# Mutating a minibinder against a bacterial GNAT acetyltransferase

The surface this binder covered was a largely helical face of a bacterial GNAT-family acetyltransferase, with a small hydrophobic patch between acidic residues on one side and arginines on the other. All structures and binding effects here are model predictions, not experimental findings.

Target sequence: MRQIEIVQAGIESLEMLMEWRMEVLRHVFVLPEDASIEELERANLRYYRQQIPQGGHVACFARVDGETVGCGGVCIYEEMPSPDNPNGRCAYLMNIYCREPYRHQGIGRVIVRWLVGQALDRGIKKIYLETTDSGRSLYKSVGFQEMKDMMHIVY

Starting binder, 63 residues: RELTPEEREEFERLKEQYRALSKRLIEMLRSGGSSDDDIMELLKEMKSVLKRLRAIAGFEPAV

Modelled complex:
Amino acid sequence: MRQIEIVQAGIESLEMLMEWRMEVLRHVFVLPEDASIEELERANLRYYRQQIPQGGHVACFARVDGETVGCGGVCIYEEMPSPDNPNGRCAYLMNIYCREPYRHQGIGRVIVRWLVGQALDRGIKKIYLETTDSGRSLYKSVGFQEMKDMMHIVY
Amino acid sequence: RELTPEEREEFERLKEQYRALSKRLIEMLRSGGSSDDDIMELLKEMKSVLKRLRAIAGFEPAV
Repeated sequence: MRQIEIVQAGIESLEMLMEWRMEVLRHVFVLPEDASIEELERANLRYYRQQIPQGGHVACFARVDGETVGCGGVCIYEEMPSPDNPNGRCAYLMNIYCREPYRHQGIGRVIVRWLVGQALDRGIKKIYLETTDSGRSLYKSVGFQEMKDMMHIVY
Repeated sequence: RELTPEEREEFERLKEQYRALSKRLIEMLRSGGSSDDDIMELLKEMKSVLKRLRAIAGFEPAV
């Protein structure tokens, strides 16, 4: 049986973090091959440099047989404290991704559970994400439920 | 696939180059004085070395 290993990635892994982040962005947004994404790349570099050392982002990689096959991240930030979230801390999962040859083998679930665990270890219980229809069953299997009381403005 | 002695030697040389770049990156991040552009340039250099490493490791001769 193949073993899935989750490894936390700190700022010392910035090159790898940037490589995988850009891969995810190109895949998810179906970016044109010749599109310049240098400003988006610089913005993500700035995000990692600012957030990882201060505990505002926890990133990981999934490995199978020593090969990195997937990644994930959780953004950690604050909102105003309330009875529903007394410490005001929030966790928002992003960058959940597995390369095609390794999909549908439970790797995404292992990544997501690990990231939820990281949030819970920090006392954060307000944990959410945005998903497409294709990811919905995976997140439900981990315990995520639909939110109904959220609105956004589309410009 | 087994690497030739020449391929193995270049692979090890590139690994040492990558490690040196990685060490320099960590030092730049710790100093706090490096701009995002300086870091971006170093990352581009590291990506180039990594691309060469992957080409050696994944090369299959077609005969």

The binder had two helices and a C-terminal tail. Its I39 and M40 lay against target L45, while its D36 and D37 paired with target arginines R42, R46 and R49. Each variant was built on the template, meaning the best design so far. Residues below are the binder's unless marked as the target's.

## Y18L + L29E + D36E

Y18L + L29E + D36E reduced predicted binding relative to the starting template. In helix 1, L18 lost tyrosine's hydrogen bond to target E15, and E29 gave up packing on target L14 while gaining a salt bridge to target R49. In helix 2, the longer E36 bridged target R42 and R46 instead of R46 and R49.

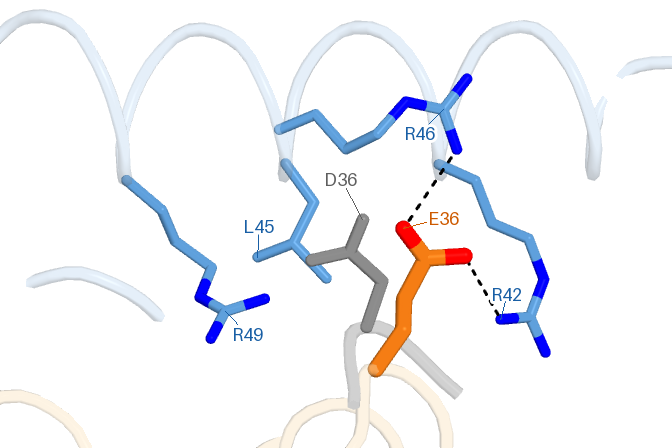
D36E beside target R42, L45, R46 and R49, with the old side chain gray, the new one orange and target residues blue. Throughout, dashed lines are the polar contacts of just the one model drawn; the description keeps to bonds found in a majority of the models.

## R30E + L50R + P61T

In silico, R30E + L50R + P61T improved affinity and became the template. L50, in helix 2, had only grazed target E15 and E19, whereas R50 formed a salt bridge with target E15 and packed against target M16. Positions 30 and 61 made no steady contact, so a positive charge facing acids was the likeliest contributor.

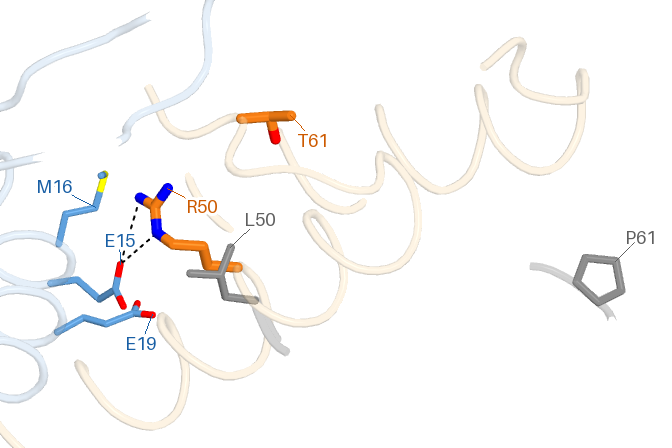
L50R and P61T with target E15, M16 and E19.

## D36A + L43Y + E60R

With D36A + L43Y + E60R, predicted binding went down sharply. Alanine removed the salt bridges to target R46 and R49, and reversing the tail's charge at 60 broke the one to target R99. Y43, in helix 2, hydrogen-bonded to target E41 but lost contact with target L14.

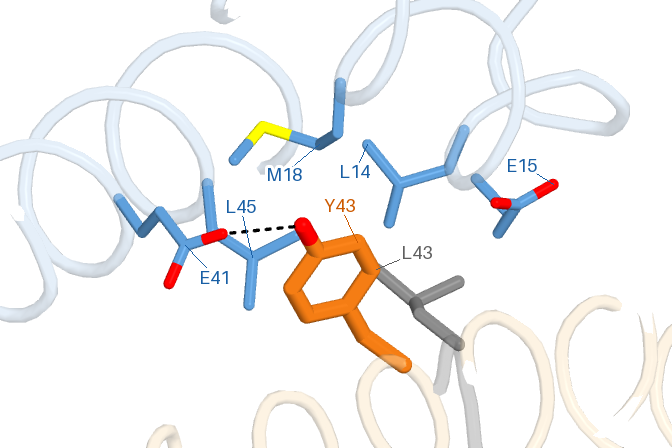
L43Y with target L14, E15, M18, E41 and L45.

## M40K + F59K + E60Y

For M40K + F59K + E60Y, the computed result was a large loss, and the binder could not be placed reliably. M40 had packed against target E41, R42 and L45, where lysine might be repelled by the arginine. Tyrosine also removed the charge that had paired position 60 with target R99.

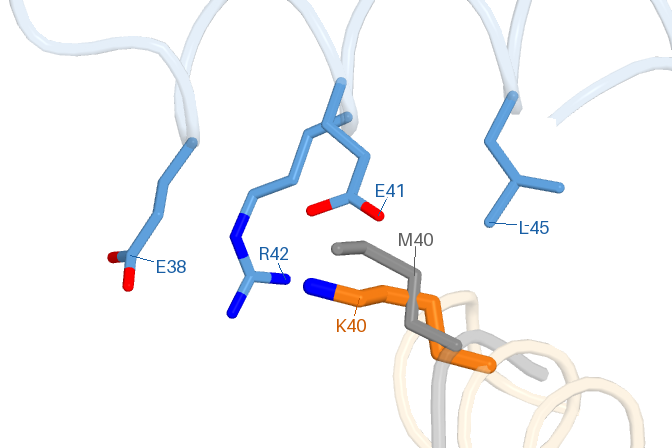
M40K with target E38, E41, R42 and L45.

## D37N + K47E + R54E

D37N + K47E + R54E made the binder's predicted grip weaker. N37 reduced a salt bridge with target R42 to a hydrogen bond. E47 put negative charge beside target E15 and E19, probably causing repulsion, and E54 lost arginine's marginal contact with target E19.

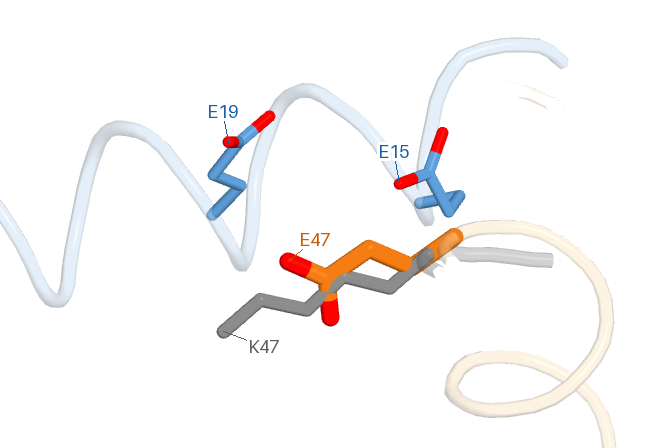
K47E with target E15 and E19.

## S22Q + I26V + A62I

S22Q + I26V + A62I improved modelled binding and was carried forward. Serine had hardly reached target E12, but the longer Q22 packed against it and hydrogen-bonded to its backbone, a plausible source of the gain. V26 kept target E12 while releasing target I11, and I62 only brushed target M16.

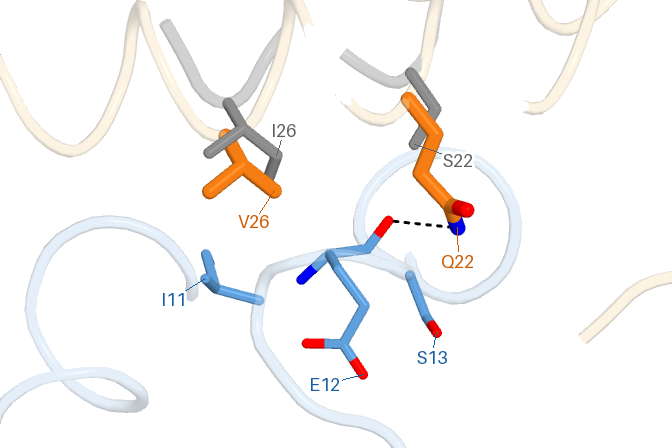
I26V and S22Q with target I11, E12 and S13.

## L43F + E60R + I62K

The computed affinity of L43F + E60R + I62K fell far below the template's. F43 reached target M18 and L45 in addition to L14 and E15, but R60 left target T68 and K62 found no partner. Helix 1 also lost packing at Q22 and L25, so the larger ring may have pushed it outward.

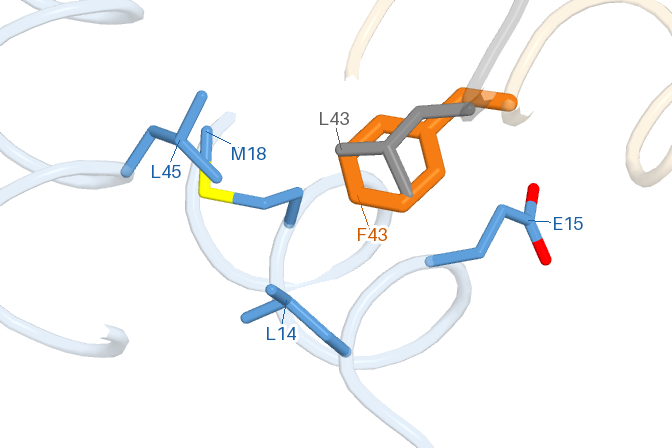
L43F with target L14, E15, M18 and L45.

## S34T + R50D + E60R

With S34T + R50D + E60R, predicted binding went down. T34, in the loop between helices, kept the backbone hydrogen bond to target R49. D50 replaced salt bridges to target E15 and E19 with a likely repulsion from the latter, and R60 again lost target T68.

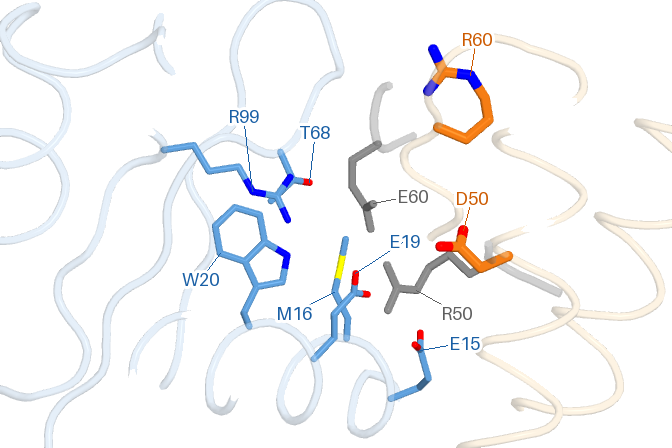
E60R and R50D with target E15, M16, E19, W20, T68 and R99.

## Q22Y + L43I + F59V

For Q22Y + L43I + F59V, the prediction was a loss relative to the template. Y22 still packed against target E12 but lacked glutamine's hydrogen bond, and the small V59 no longer reached target E67. I43 kept leucine's partners, although L25 slipped off target L14.

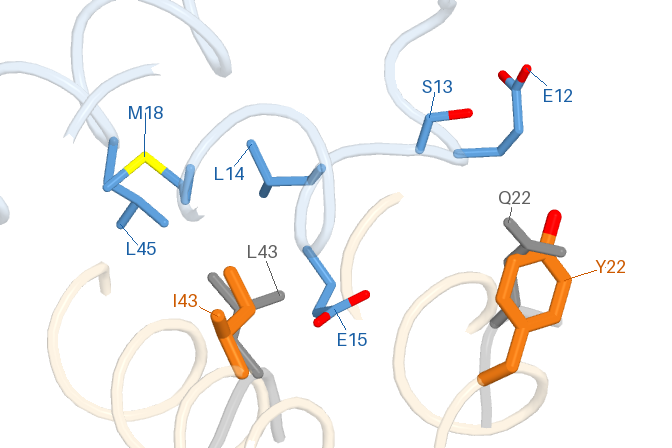
L43I and Q22Y with target E12, S13, L14, E15, M18 and L45.

## S34A + K51M + I62L

S34A + K51M + I62L made the binder attach better in the model, giving a new template. L62 gained a backbone hydrogen bond to target T68, A34 kept its own to target R49, and M51 made no steady contact. K47 picked up a salt bridge to target E19 as R54 lost one. No single mutation could be credited.

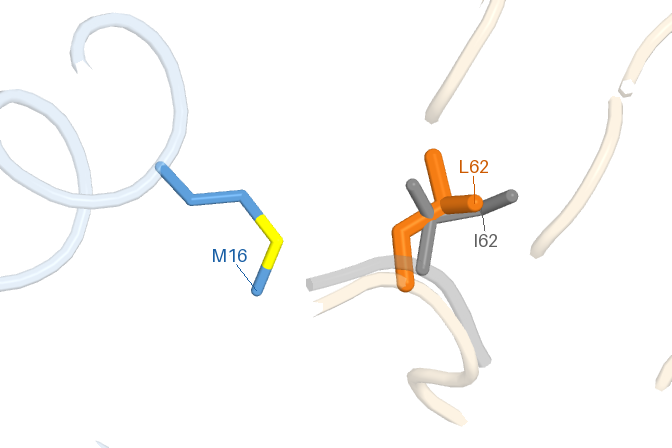
I62L with target M16.

## D38E + F59I + L62I

D38E + F59I + L62I did essentially nothing to predicted binding, so the template stayed. Position 38 remained off the interface, and I59 packed against target E67 as phenylalanine had. I62 lost the backbone bond to target T68, suggesting that this bond was dispensable.

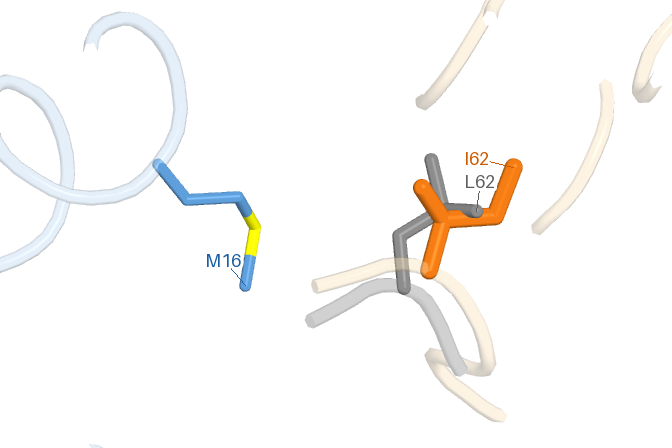
L62I with target M16.

## Y18R + L29D + R50W

In silico, Y18R + L29D + R50W caused a steep decline in affinity. R18 and D29 gained salt bridges to target E15 and R49 respectively, though D29 lost leucine's packing on that arginine. W50 merely grazed target E15, giving up both of R50's salt bridges, and K47 lost its bridge too. These losses probably outweighed the new pairs.

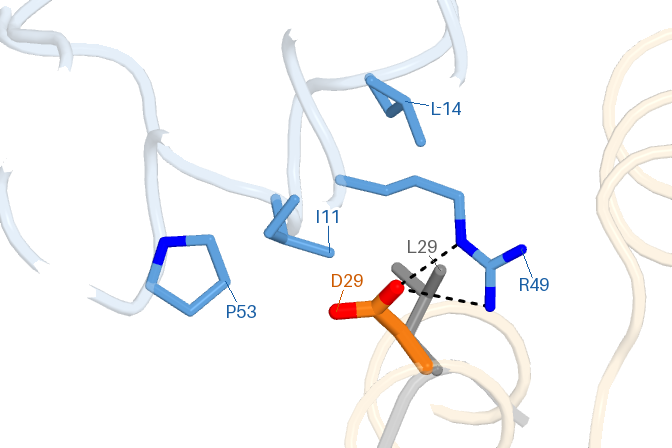
L29D with target I11, L14, R49 and P53.

## Q22K + D36K + T61L

With Q22K + D36K + T61L, predicted binding dropped heavily, and no dependable bound arrangement emerged. Lysine at 36 would face target R46 and R49, the aspartate's former partners, making repulsion a reasonable suspect. The glutamine bonded to target E12 was also gone, while T61 had made only glancing contacts.

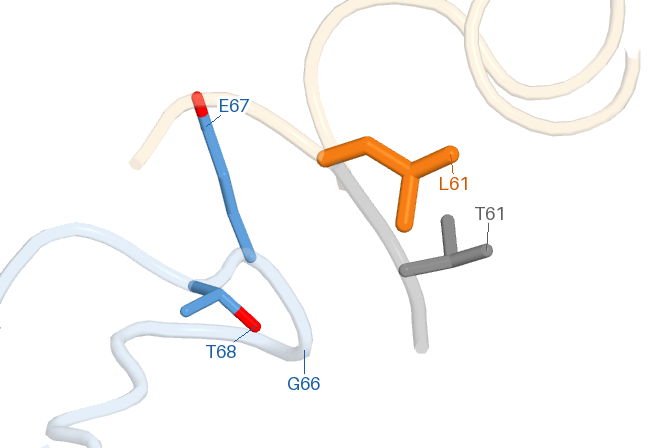
T61L laid onto the template's pose, with target G66, E67 and T68.

## Y18N + L43I + L62I

For Y18N + L43I + L62I, the modelled result was a large loss. The shorter N18 no longer bonded to target E15. I43 kept its partners, but L25 again left target L14. Since L62I had been tolerated earlier, positions 18 and 43 were the likelier causes.

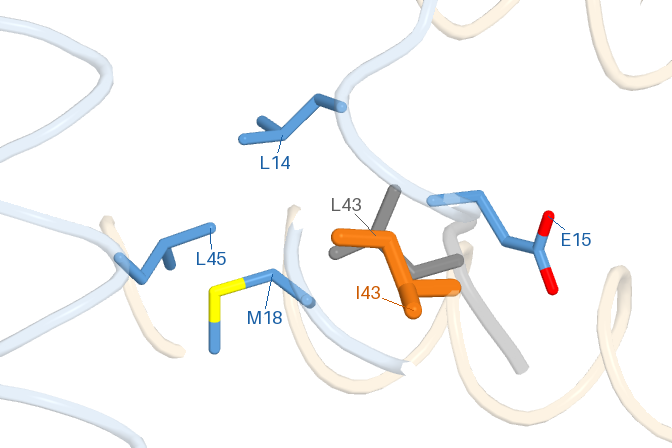
L43I with target L14, E15, M18 and L45.

## Y18N + L62I + V63E

Y18N + L62I + V63E made the binder much weaker by prediction. N18 again missed target E15, I62 lost target T68, and the charged E63 abandoned valine's hydrophobic packing on target V7 and F61. The binder shifted, and Q22, L25 and V26 all lost contacts.

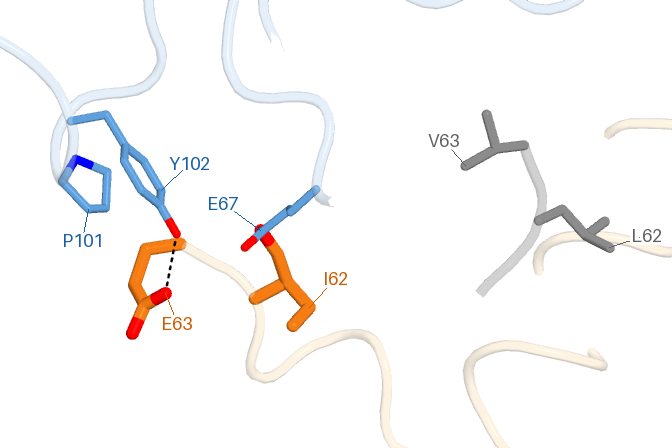
V63E and L62I, with the old binder laid onto the new pose, beside target E67, P101 and Y102.

## L25Q + D37E + F59D

L25Q + D37E + F59D reduced predicted binding. Q25, in helix 1, kept target L14 and added a hydrogen bond to the backbone of target I11. However, E37 lost the salt bridge to target R42 despite keeping its charge. D59 left target E67, perhaps repelled, and neighboring E60 lost target M16 and T68.

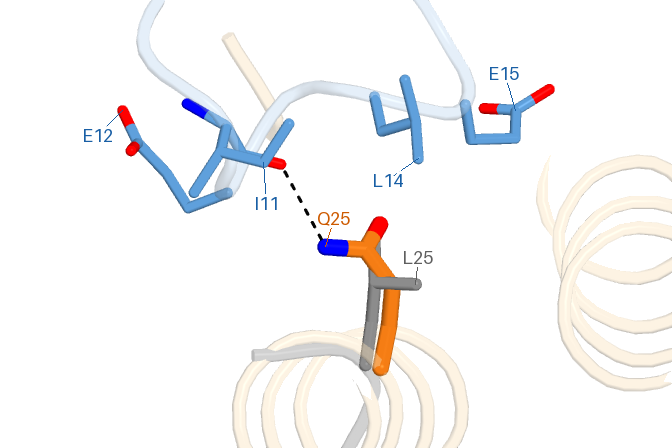
L25Q with target I11, E12, L14 and E15.

## E9A + F11Y + F59I

Computed affinity for E9A + F11Y + F59I improved, and this variant became the template. Positions 9 and 11 in helix 1 made no steady target contact, and I59 simply retained target E67. E60 regained its salt bridge to target R99, but the mutated residues' own contacts did not explain the gain.

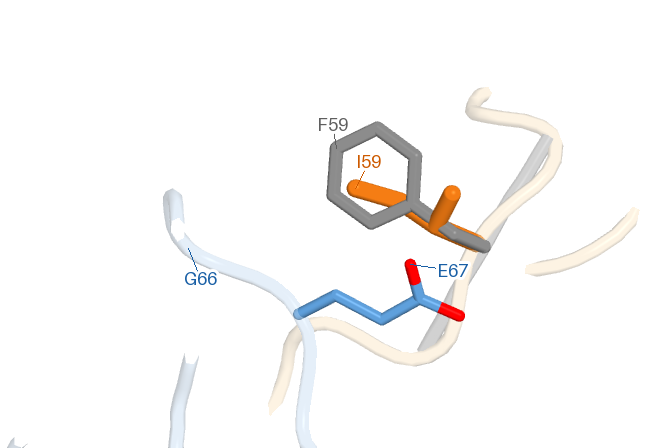
F59I with target G66 and E67.

## Q22E + R50M + I59V

With Q22E + R50M + I59V, predicted binding went down steeply. E22 lost the backbone hydrogen bond and hardly met target E12, a fellow acid. The neutral M50 lost target E15, M16 and E19, while V59 again fell short of target E67.

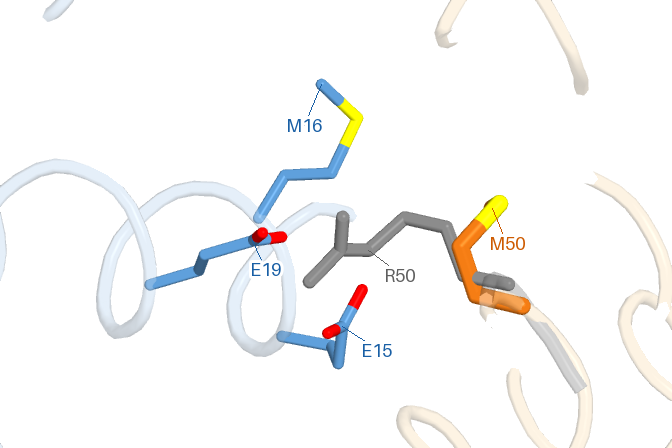
R50M with target E15, M16 and E19.

## The overall best design

The best design came from E9A + F11Y + F59I. Relative to the start, it carried E9A + F11Y + S22Q + I26V + R30E + S34A + L50R + K51M + F59I + P61T + A62L. Its predicted binding was far better, with a confidently modelled interface.

Final binder: RELTPEERAEYERLKEQYRALQKRLVEMLESGGASDDDIMELLKEMKSVRMRLRAIAGIETLV

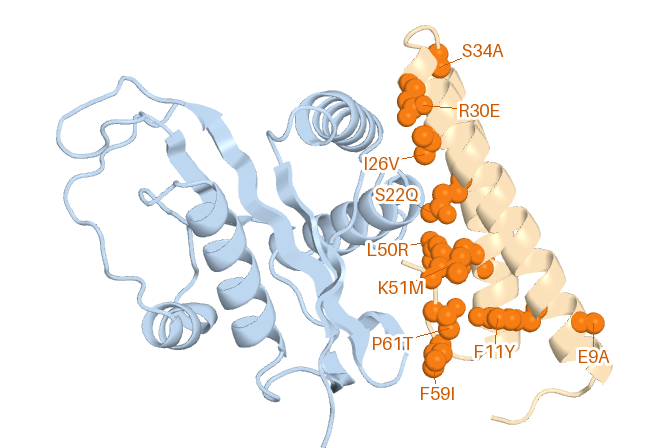
The final complex, with the target pale blue, the binder pale orange and side chains that differ from the start as orange spheres.

## What this target wants

Mutations always came in groups, so these preferences are inferences. The predictions favored matching both charged patches: R50 and K47 facing target E15 and E19, and D36 and D37 facing target R42, R46 and R49. Every variant replacing those residues fared worse, even when aspartate became glutamate.

Between the patches, the predictions favored aliphatic packing from L25, L29, I39, M40 and L43 around target I11, L14 and L45. Tyrosine suited position 18 and glutamine position 22, hydrogen-bonding to target E15 and the backbone of target E12 respectively.

In the tail, they favored isoleucine or phenylalanine at 59, glutamate at 60 near target T68 and R99, and valine at 63 against target V7 and F61. They argued against reversing interface charges, putting aromatics or isoleucine at 43, shrinking 59 to valine, and placing charges at 29, 40 or 63.